The binder in this series covers a patch of strands, loops and one helix on the glutamine amidotransferase type-1 domain of the human multifunctional protein CAD. The binder itself is a helical miniprotein of 82 residues.

Target sequence: RILALDCGLKYNQIRCLCQRGAEVTVVPWDHALDSQEYEGLFLSNGPGDPASYPSVVSTLSRVLSEPNPRPVFGICLGHQLLALAIGAKTYKMRYGNRGHNQPCLLVGSGRCFLTSQNHGFAVETDSLPADWAPLFTNANDGSNEGIVHNSLPFFSVQFHPEHQAGPSDMELLFDIFLETVKEATAG

Starting binder: VYRYQAGVLYLLLRGRLEIYYDEERVAELLDKIDEILEEEFGGEYPEERIEFMLDLGEYVWDKLENGEDITPEDLEEFYRNY

Predicted complex (target, then binder):
């Protein structure tokens, strides 16, 4: 069972989860997460400055600090909210990254992917805590496009994997999240 | 300390293989990869495991995008030369 925090959720994100067998419960962004039973937390896209959601950030910080934290996957605004919840910083981009052909690199690799992006804020990579690593970066401007925790089941991406920008291999990020959830509940 | 990050990279590699190969072939290749990882790292997750996973992934992606076939012997040869 996946709890989806709705900050402006796109239908296609729900479709990607449900097509892979997830039972999705959509809740408003101001919902009390610690009073609900769920196996994984999905953080949706949404409008605006992530710093405008301090109650979400505070709630996420508590959820991430649980002794046996449940898997978390964030997209776009959800990625930025996750970053704020772990103590990282975001900044307003001068022009933003918008389009279906935005190149992203898997950090530490020469492999480049074309992604769909529509965001005006970014996570500041140098502000990441030591237990977190950048996962993806924009090949054009070096802005962060993803983060992952070293050992706990948290990751997020800034681009929109639910939007097909060529081969649909970025939708596999939903598979990764759900496999993480299955492994956490099986163990 | 890099267990989850290594797992994410492994699953990214699996997903790439699943684009090109059927379930039986993917299982065969993953079995070889699992053998290599156990031999080199023995169930430990040092930073070197992350570096290895990234390099293996790039090798695999490169071959597949060039239309080349990947066999367990290719993976063994990559490891032997790494």
């Amino acid at each position: 069972r996946i709890l989806a925090l709705d900050c402006g959720l796109k239908y296609n994100q729900i479709r990607c989860l449900c097509q892979r067998g997830a039972e999705v419960t959509v809740v408003p962004w101001d919902h009390a997460l610690d009073s609900q039973e769920y196996e994984g937390l999905f953080l949706s896209n949404g409008p605006g400055d992530p710093a405008s959601y301090p109650s979400v950030v505070s709630t996420l910080s508590r959820v991430l600090s649980e002794p046996n934290p449940r898997p978390v996957f964030g997209i776009c605004l959800g990625h930025q909210l996750l970053a704020l919840a772990i103590g990282a910083k975001t900044y307003k981009m001068r022009y933003g990254n918008r389009g279906h052909n935005q190149p992203c690199l898997l950090v530490g690799s020469g492999r480049c992917f074309l992604t769909s992006q529509n965001h005006g804020f970014a996570v500041e990579t140098d502000s990441l805590p030591a237990d977190w690593a950048p996962l993806f970066t924009n090949a054009n401007d070096g802005s962060n496009e993803g983060i992952v925790h070293n050992s706990l089941p948290f990751f997020s991406v800034q681009f929109h994997p639910e939007h097909q920008a060529g081969p649909s291999d970025m939708e596999l990020l939903f598979d990764i999240f759900l496999e993480t959830v299955k492994e956490a509940t099986a163990g | 300390v890099y267990r989850y990050q290594a797992g994410v990279l492994y699953l990214l590699l699996r997903g790439r293989l699943e684009i090109y190969y059927d379930e039986e072939r993917v299982a065969e290749l993953l079995d070889k990869i699992d053998e290599i990882l156990e031999e080199e790292f023995g169930g430990e997750y040092p930073e070197e495991r992350i570096e290895f996973m990234l390099d293996l992934g790039e090798y695999v992606w490169d071959k597949l995008e060039n239309g080349e076939d990947i066999t367990p012997e290719d993976l063994e040869e990559f490891y032997r030369n790494y």

Nothing here is measured in a lab: the structures are predicted, and each effect is judged by how the model rates the interface. Every candidate is compared with the reference, the best design so far. The first reference is the starting binder, which the model cannot place on the target with confidence. All changes are to the binder.

## Candidate 1: Y4F

Q: What happens when Y4F removes a hydroxyl group from helix 1?

A: The candidate scores below the reference and is dropped. Neither design has a reliable position on the target, so contacts cannot explain the difference.

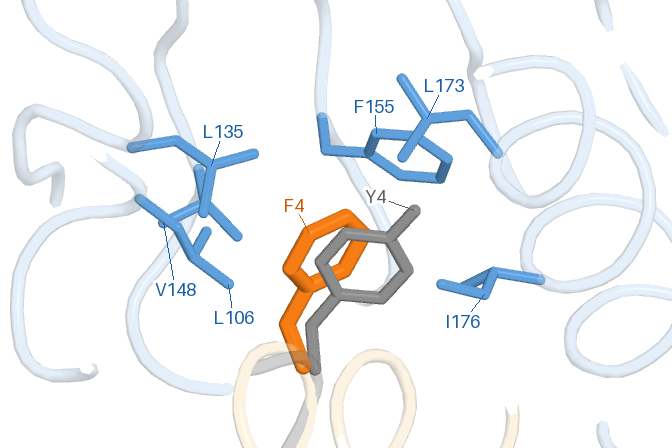
Y4F near target L135, V148 and F155, with the old binder laid onto the new pose, the old side chain gray, the new one orange and target residues blue. These views use one predicted model apiece and draw its polar contacts as dashes; only those that persist from model to model count as bonds in the text.

## Candidate 2: E58F

Q: How does E58F, an aromatic ring in place of an acid on helix 3, fare?

A: The predicted effect is negative, and the start remains the reference. The binder's placement is still uncertain, which leaves the cause open.

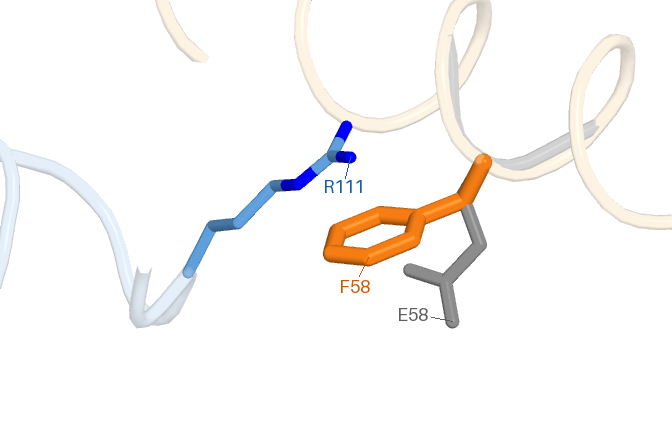
E58F beside target R111, with the old binder overlaid on the new pose.

## Candidate 3: G7R and E58D

Q: What about G7R in helix 1 together with E58D?

A: The pair is predicted to be advantageous and becomes the reference. The binder now has a defined pose. Its R7 forms salt bridges with target E179 and E183, which glycine cannot do, while D58 rests against target S109 and hydrogen-bonds to it. Either change could contribute, and this comparison cannot separate them.

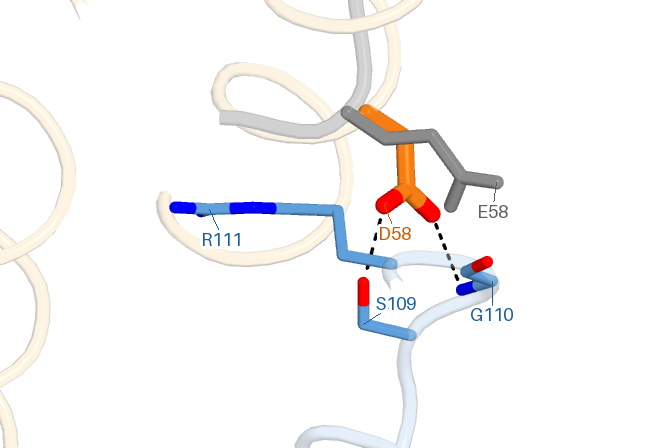
E58D with target S109, G110 and R111.

## Candidate 4: R16A and D58N

Q: What does removing charges with R16A and D58N do?

A: The ranking is essentially unchanged, so the reference stays. On helix 1, R16 has no steady partner, and A16 only grazes target R111. N58 still lies against target S109 but hydrogen-bonds to the G110 backbone instead, and the binder's L12 backbone gains a hydrogen bond to R111. A neutral side chain shaped like aspartate seems acceptable at 58.

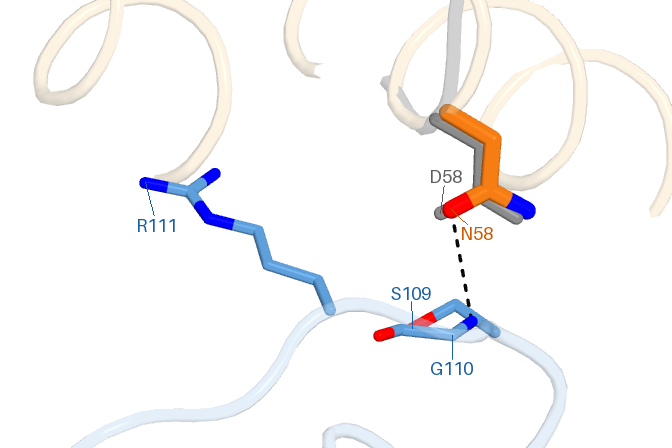
D58N with target S109, G110 and R111.

## Candidate 5: L11V and L13M

Q: How do L11V and L13M, both in helix 1, compare?

A: They are expected to reduce affinity and are not kept. L11 touches target I176 and E179, whereas the shorter V11 reaches only I176. Position 13 makes no lasting contact either way, so L11V is the likelier cause. Elsewhere, binder Y4 and D58 lose their hydrogen bonds to target T180 and S109, and binder L12 leaves I176. New contacts from binder V8 to I176 and from D58 to target R111 apparently do not compensate.

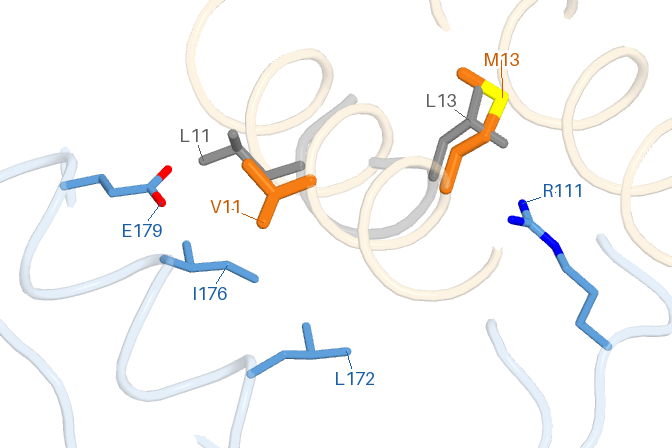
L11V and L13M with target R111, L172, I176 and E179.

## Candidate 6: D58E

Q: With R7 in place, what is the effect of D58E?

A: It ranks lower, so D58 stays. Aspartate hydrogen-bonds to target S109, but with glutamate the model no longer settles on a pose. The charge is the same, which suggests that the extra methylene is a poor fit for this loop.

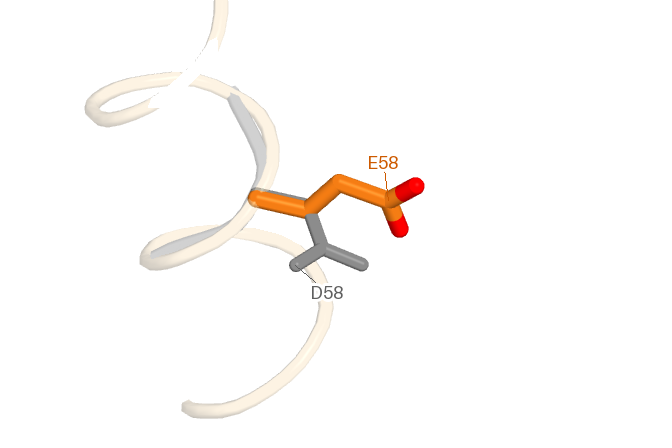
D58E, with the old binder overlaid on the new pose and no target residue near enough to draw.

## Candidate 7: Y4F and Q5Y

Q: What if Y4F is combined with its neighbour Q5Y?

A: The combination is predicted to be severely damaging and is set aside. In the reference, Y4 nestles among target V148, S151, L152, P153, F154 and F155 and hydrogen-bonds to T180. Q5 touches V148, and both binder residues make backbone hydrogen bonds with target N150. The candidate has no dependable pose. Losing the hydroxyl and adding bulk at 5 are both plausible causes.

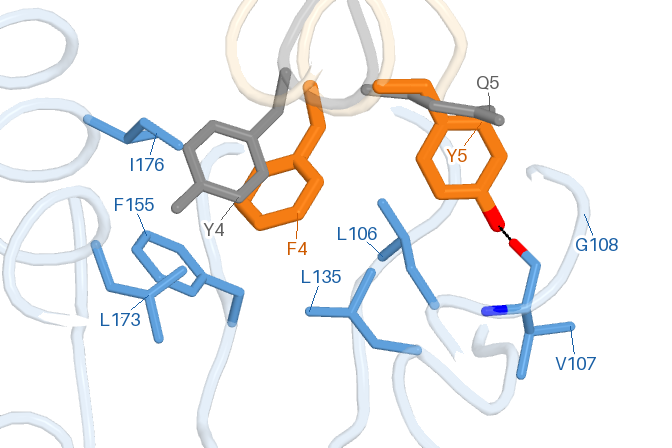
Y4F and Q5Y near target L106, L135, F155 and I176, with the old binder overlaid on the new pose.

## Candidate 8: R7K and Y21R

Q: Where do R7K and the loop change Y21R land?

A: They are predicted to be tolerated, with no gain, and the reference holds. K7 keeps the salt bridge to target E183 but not to E179, while binder R3 gains a hydrogen bond to the target's S151 backbone. Position 21 has no stable contact before or after. Positive charge at 7 may matter more than which residue supplies it.

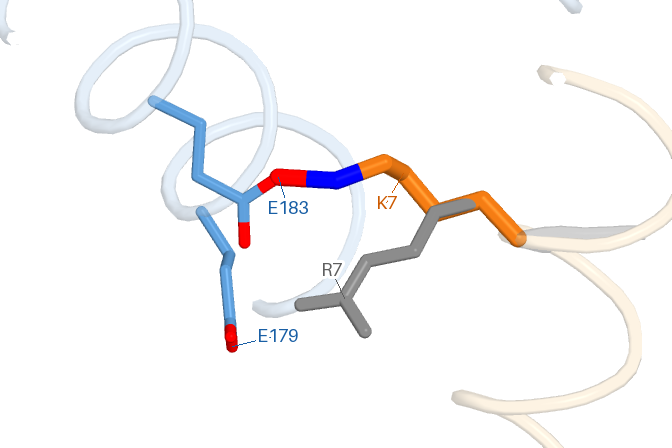
R7K with target E179 and E183.

## Candidate 9: L54S

Q: What follows from L54S in helix 3?

A: It scores below the reference, so leucine remains. L54 sits against target L106 and G108, and with serine the binder's placement becomes uncertain. A small polar side chain probably cannot replace that hydrophobic packing.

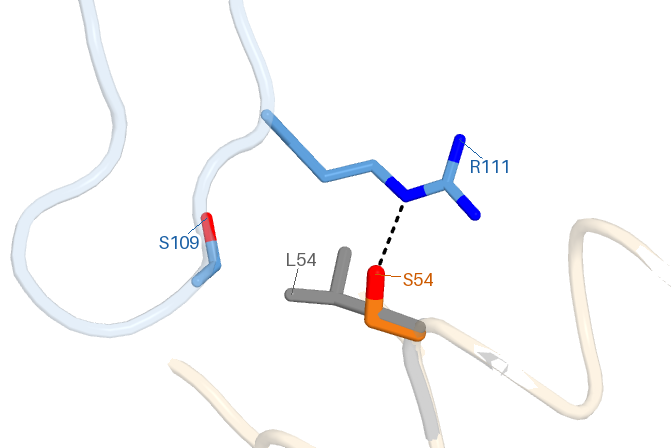
L54S near target S109 and R111, with the old binder overlaid on the new pose.

## Candidate 10: Q5Y and W61L

Q: How does Q5Y do alongside W61L in helix 3?

A: The predicted effect is strongly negative, and neither change is kept. Q5's contacts with target V148 and N150, and W61's with target R111, give way to an unreliable pose. Q5Y also features in the steep drop of candidate 7, which makes it a suspect, though neither candidate isolates it.

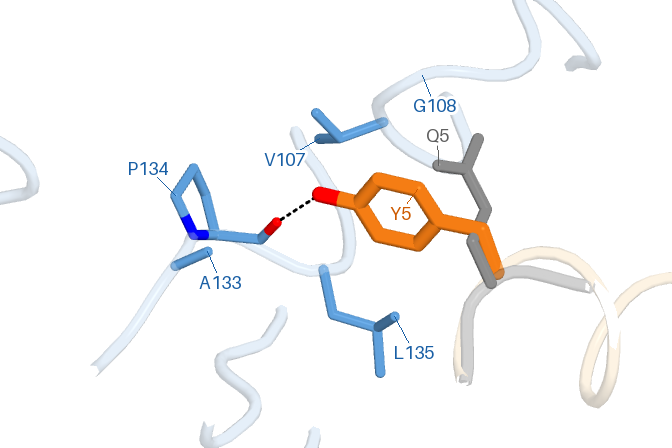
Q5Y near target V107, G108 and L135, with the old binder overlaid on the new pose.

## Candidate 11: V1Q and Y4D

Q: What do V1Q and Y4D do at the binder's N-terminal end?

A: This candidate ranks far lower and is discarded. The model cannot place it confidently. V1 only brushes target N150 and S151, so Y4D is the more likely cause: it swaps a large ring for a small charged group in mostly hydrophobic surroundings.

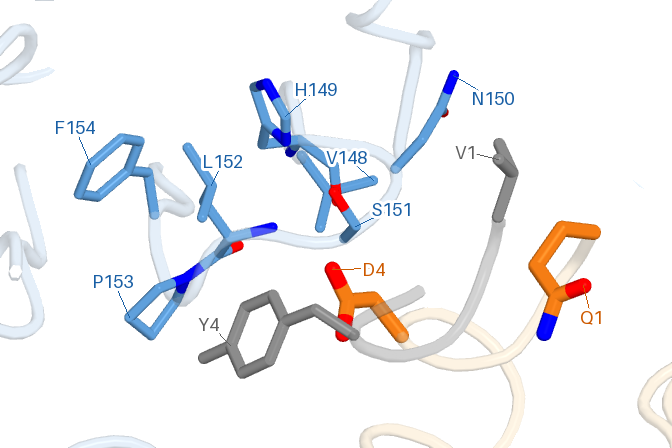
Y4D and V1Q with the target stretch from V148 to F154.

## Candidate 12: V1S

Q: What about V1S on its own?

A: It is expected to enhance affinity and joins the reference. Serine, like valine, only skims target N150 and S151, so the contacts do not explain the gain.

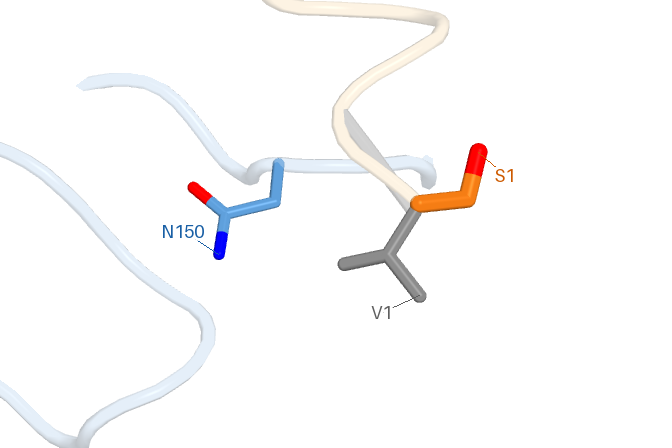
V1S beside target N150.

## Candidate 13: W61V and I70V

Q: How does the design respond to the smaller side chains of W61V and I70V?

A: It scores slightly above the reference, and both changes are carried forward. W61 lies against target R111 and F113, while V61 keeps only R111. Position 70, in a loop, has no consistent target contact with either residue. The contacts offer no clear reason for this small gain.

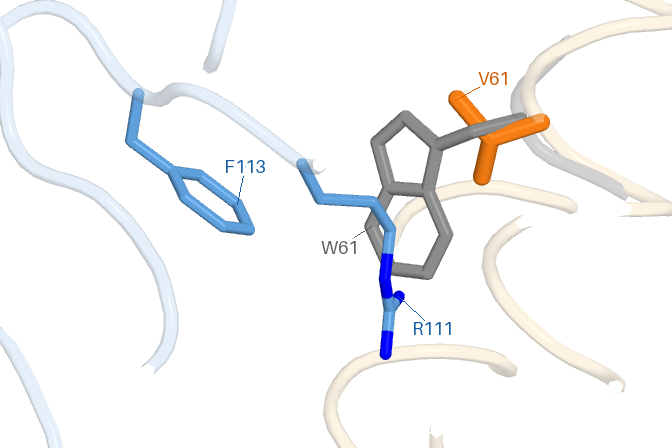
W61V with target R111 and F113.

## Candidate 14: V61W

Q: What happens if V61W brings tryptophan back while V70 stays?

A: The reversal is predicted to be damaging, so V61 is retained. Tryptophan keeps target R111 and regains F113, a reminder that more contact need not improve a prediction. This comparison isolates position 61 and favors valine, perhaps because it fits more easily beside R111.

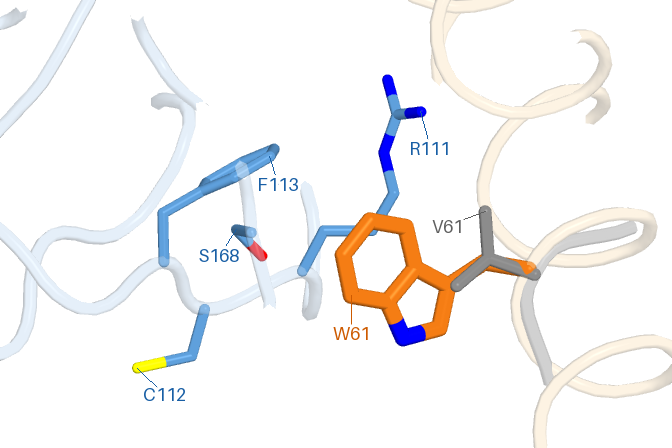
V61W with target R111, C112, F113 and S168.

## Candidate 15: Y4I and V8R

Q: What is the effect of Y4I and V8R in helix 1?

A: Together they are expected to reduce affinity sharply, and the reference stands. No trustworthy pose remains. Isoleucine lacks the ring and hydroxyl that Y4 sets against the target, and arginine puts a long, charged side chain where V8 meets target L135. Either could disrupt the packing.

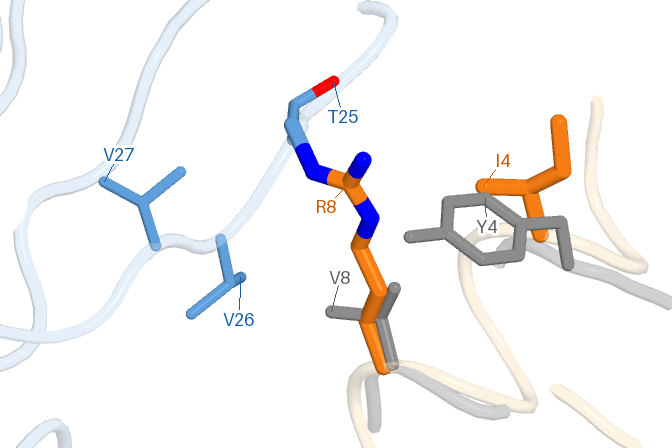
Y4I and V8R near target T25, V26 and V27, with the old binder overlaid on the new pose.

## Candidate 16: R7Y and D58T

Q: How do R7Y and D58T fare together?

A: They score far below the reference and are not adopted. In the reference, R7 pairs with target E179 and E183, while D58 hydrogen-bonds to target S109 and the G110 backbone and forms a salt bridge with R111. The candidate cannot be placed reliably. Losing these polar contacts is a likely reason, though each change's share is unknown.

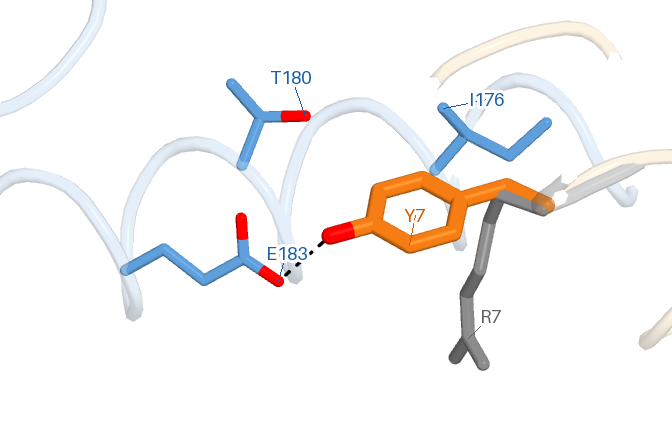
R7Y near target I176, T180 and E183, with the old binder overlaid on the new pose.

## The top-ranked design

Candidate 13 is the best overall, carrying V1S, G7R, E58D, W61V and I70V. It ranks far higher than the start, and its predicted interface is moderately confident.

Final binder: SYRYQARVLYLLLRGRLEIYYDEERVAELLDKIDEILEEEFGGEYPEERIEFMLDLGDYVVDKLENGEDVTPEDLEEFYRNY

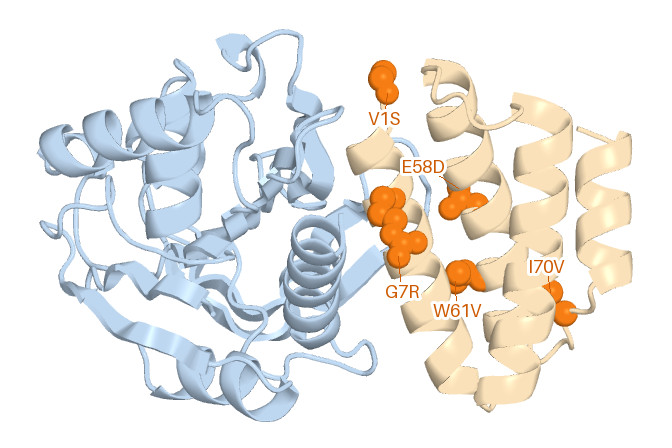
The final complex, with the target pale blue, the binder pale orange and side chains that differ from the start as orange spheres.

## What this target wants

The predictions favor a binder whose first helix carries most of the interface. Tyrosine at 4 supplies a ring for the target's V148 to F155 stretch and a hydroxyl for T180, while the backbone of binder residues 3 to 5 pairs with target N150. The binder's hydrophobic V8, L9, L11 and L12 cover target L135, L106 and I176. Position 7 suits arginine, or apparently lysine, facing the acidic E179 and E183 patch, and binder R14 also pairs with E179.

On helix 3, the predictions favor leucine at 54 against target L106 and G108, aspartate or perhaps asparagine at 58 for the target's S109 to R111 loop, and valine over tryptophan at 61. Serine is preferred to valine at 1, for no evident structural reason.

They disfavor glutamate or phenylalanine at 58, serine at 54 and replacing Y4. On the weaker evidence of paired changes, they also argue against tyrosine at 5 or 7, arginine at 8 and valine at 11.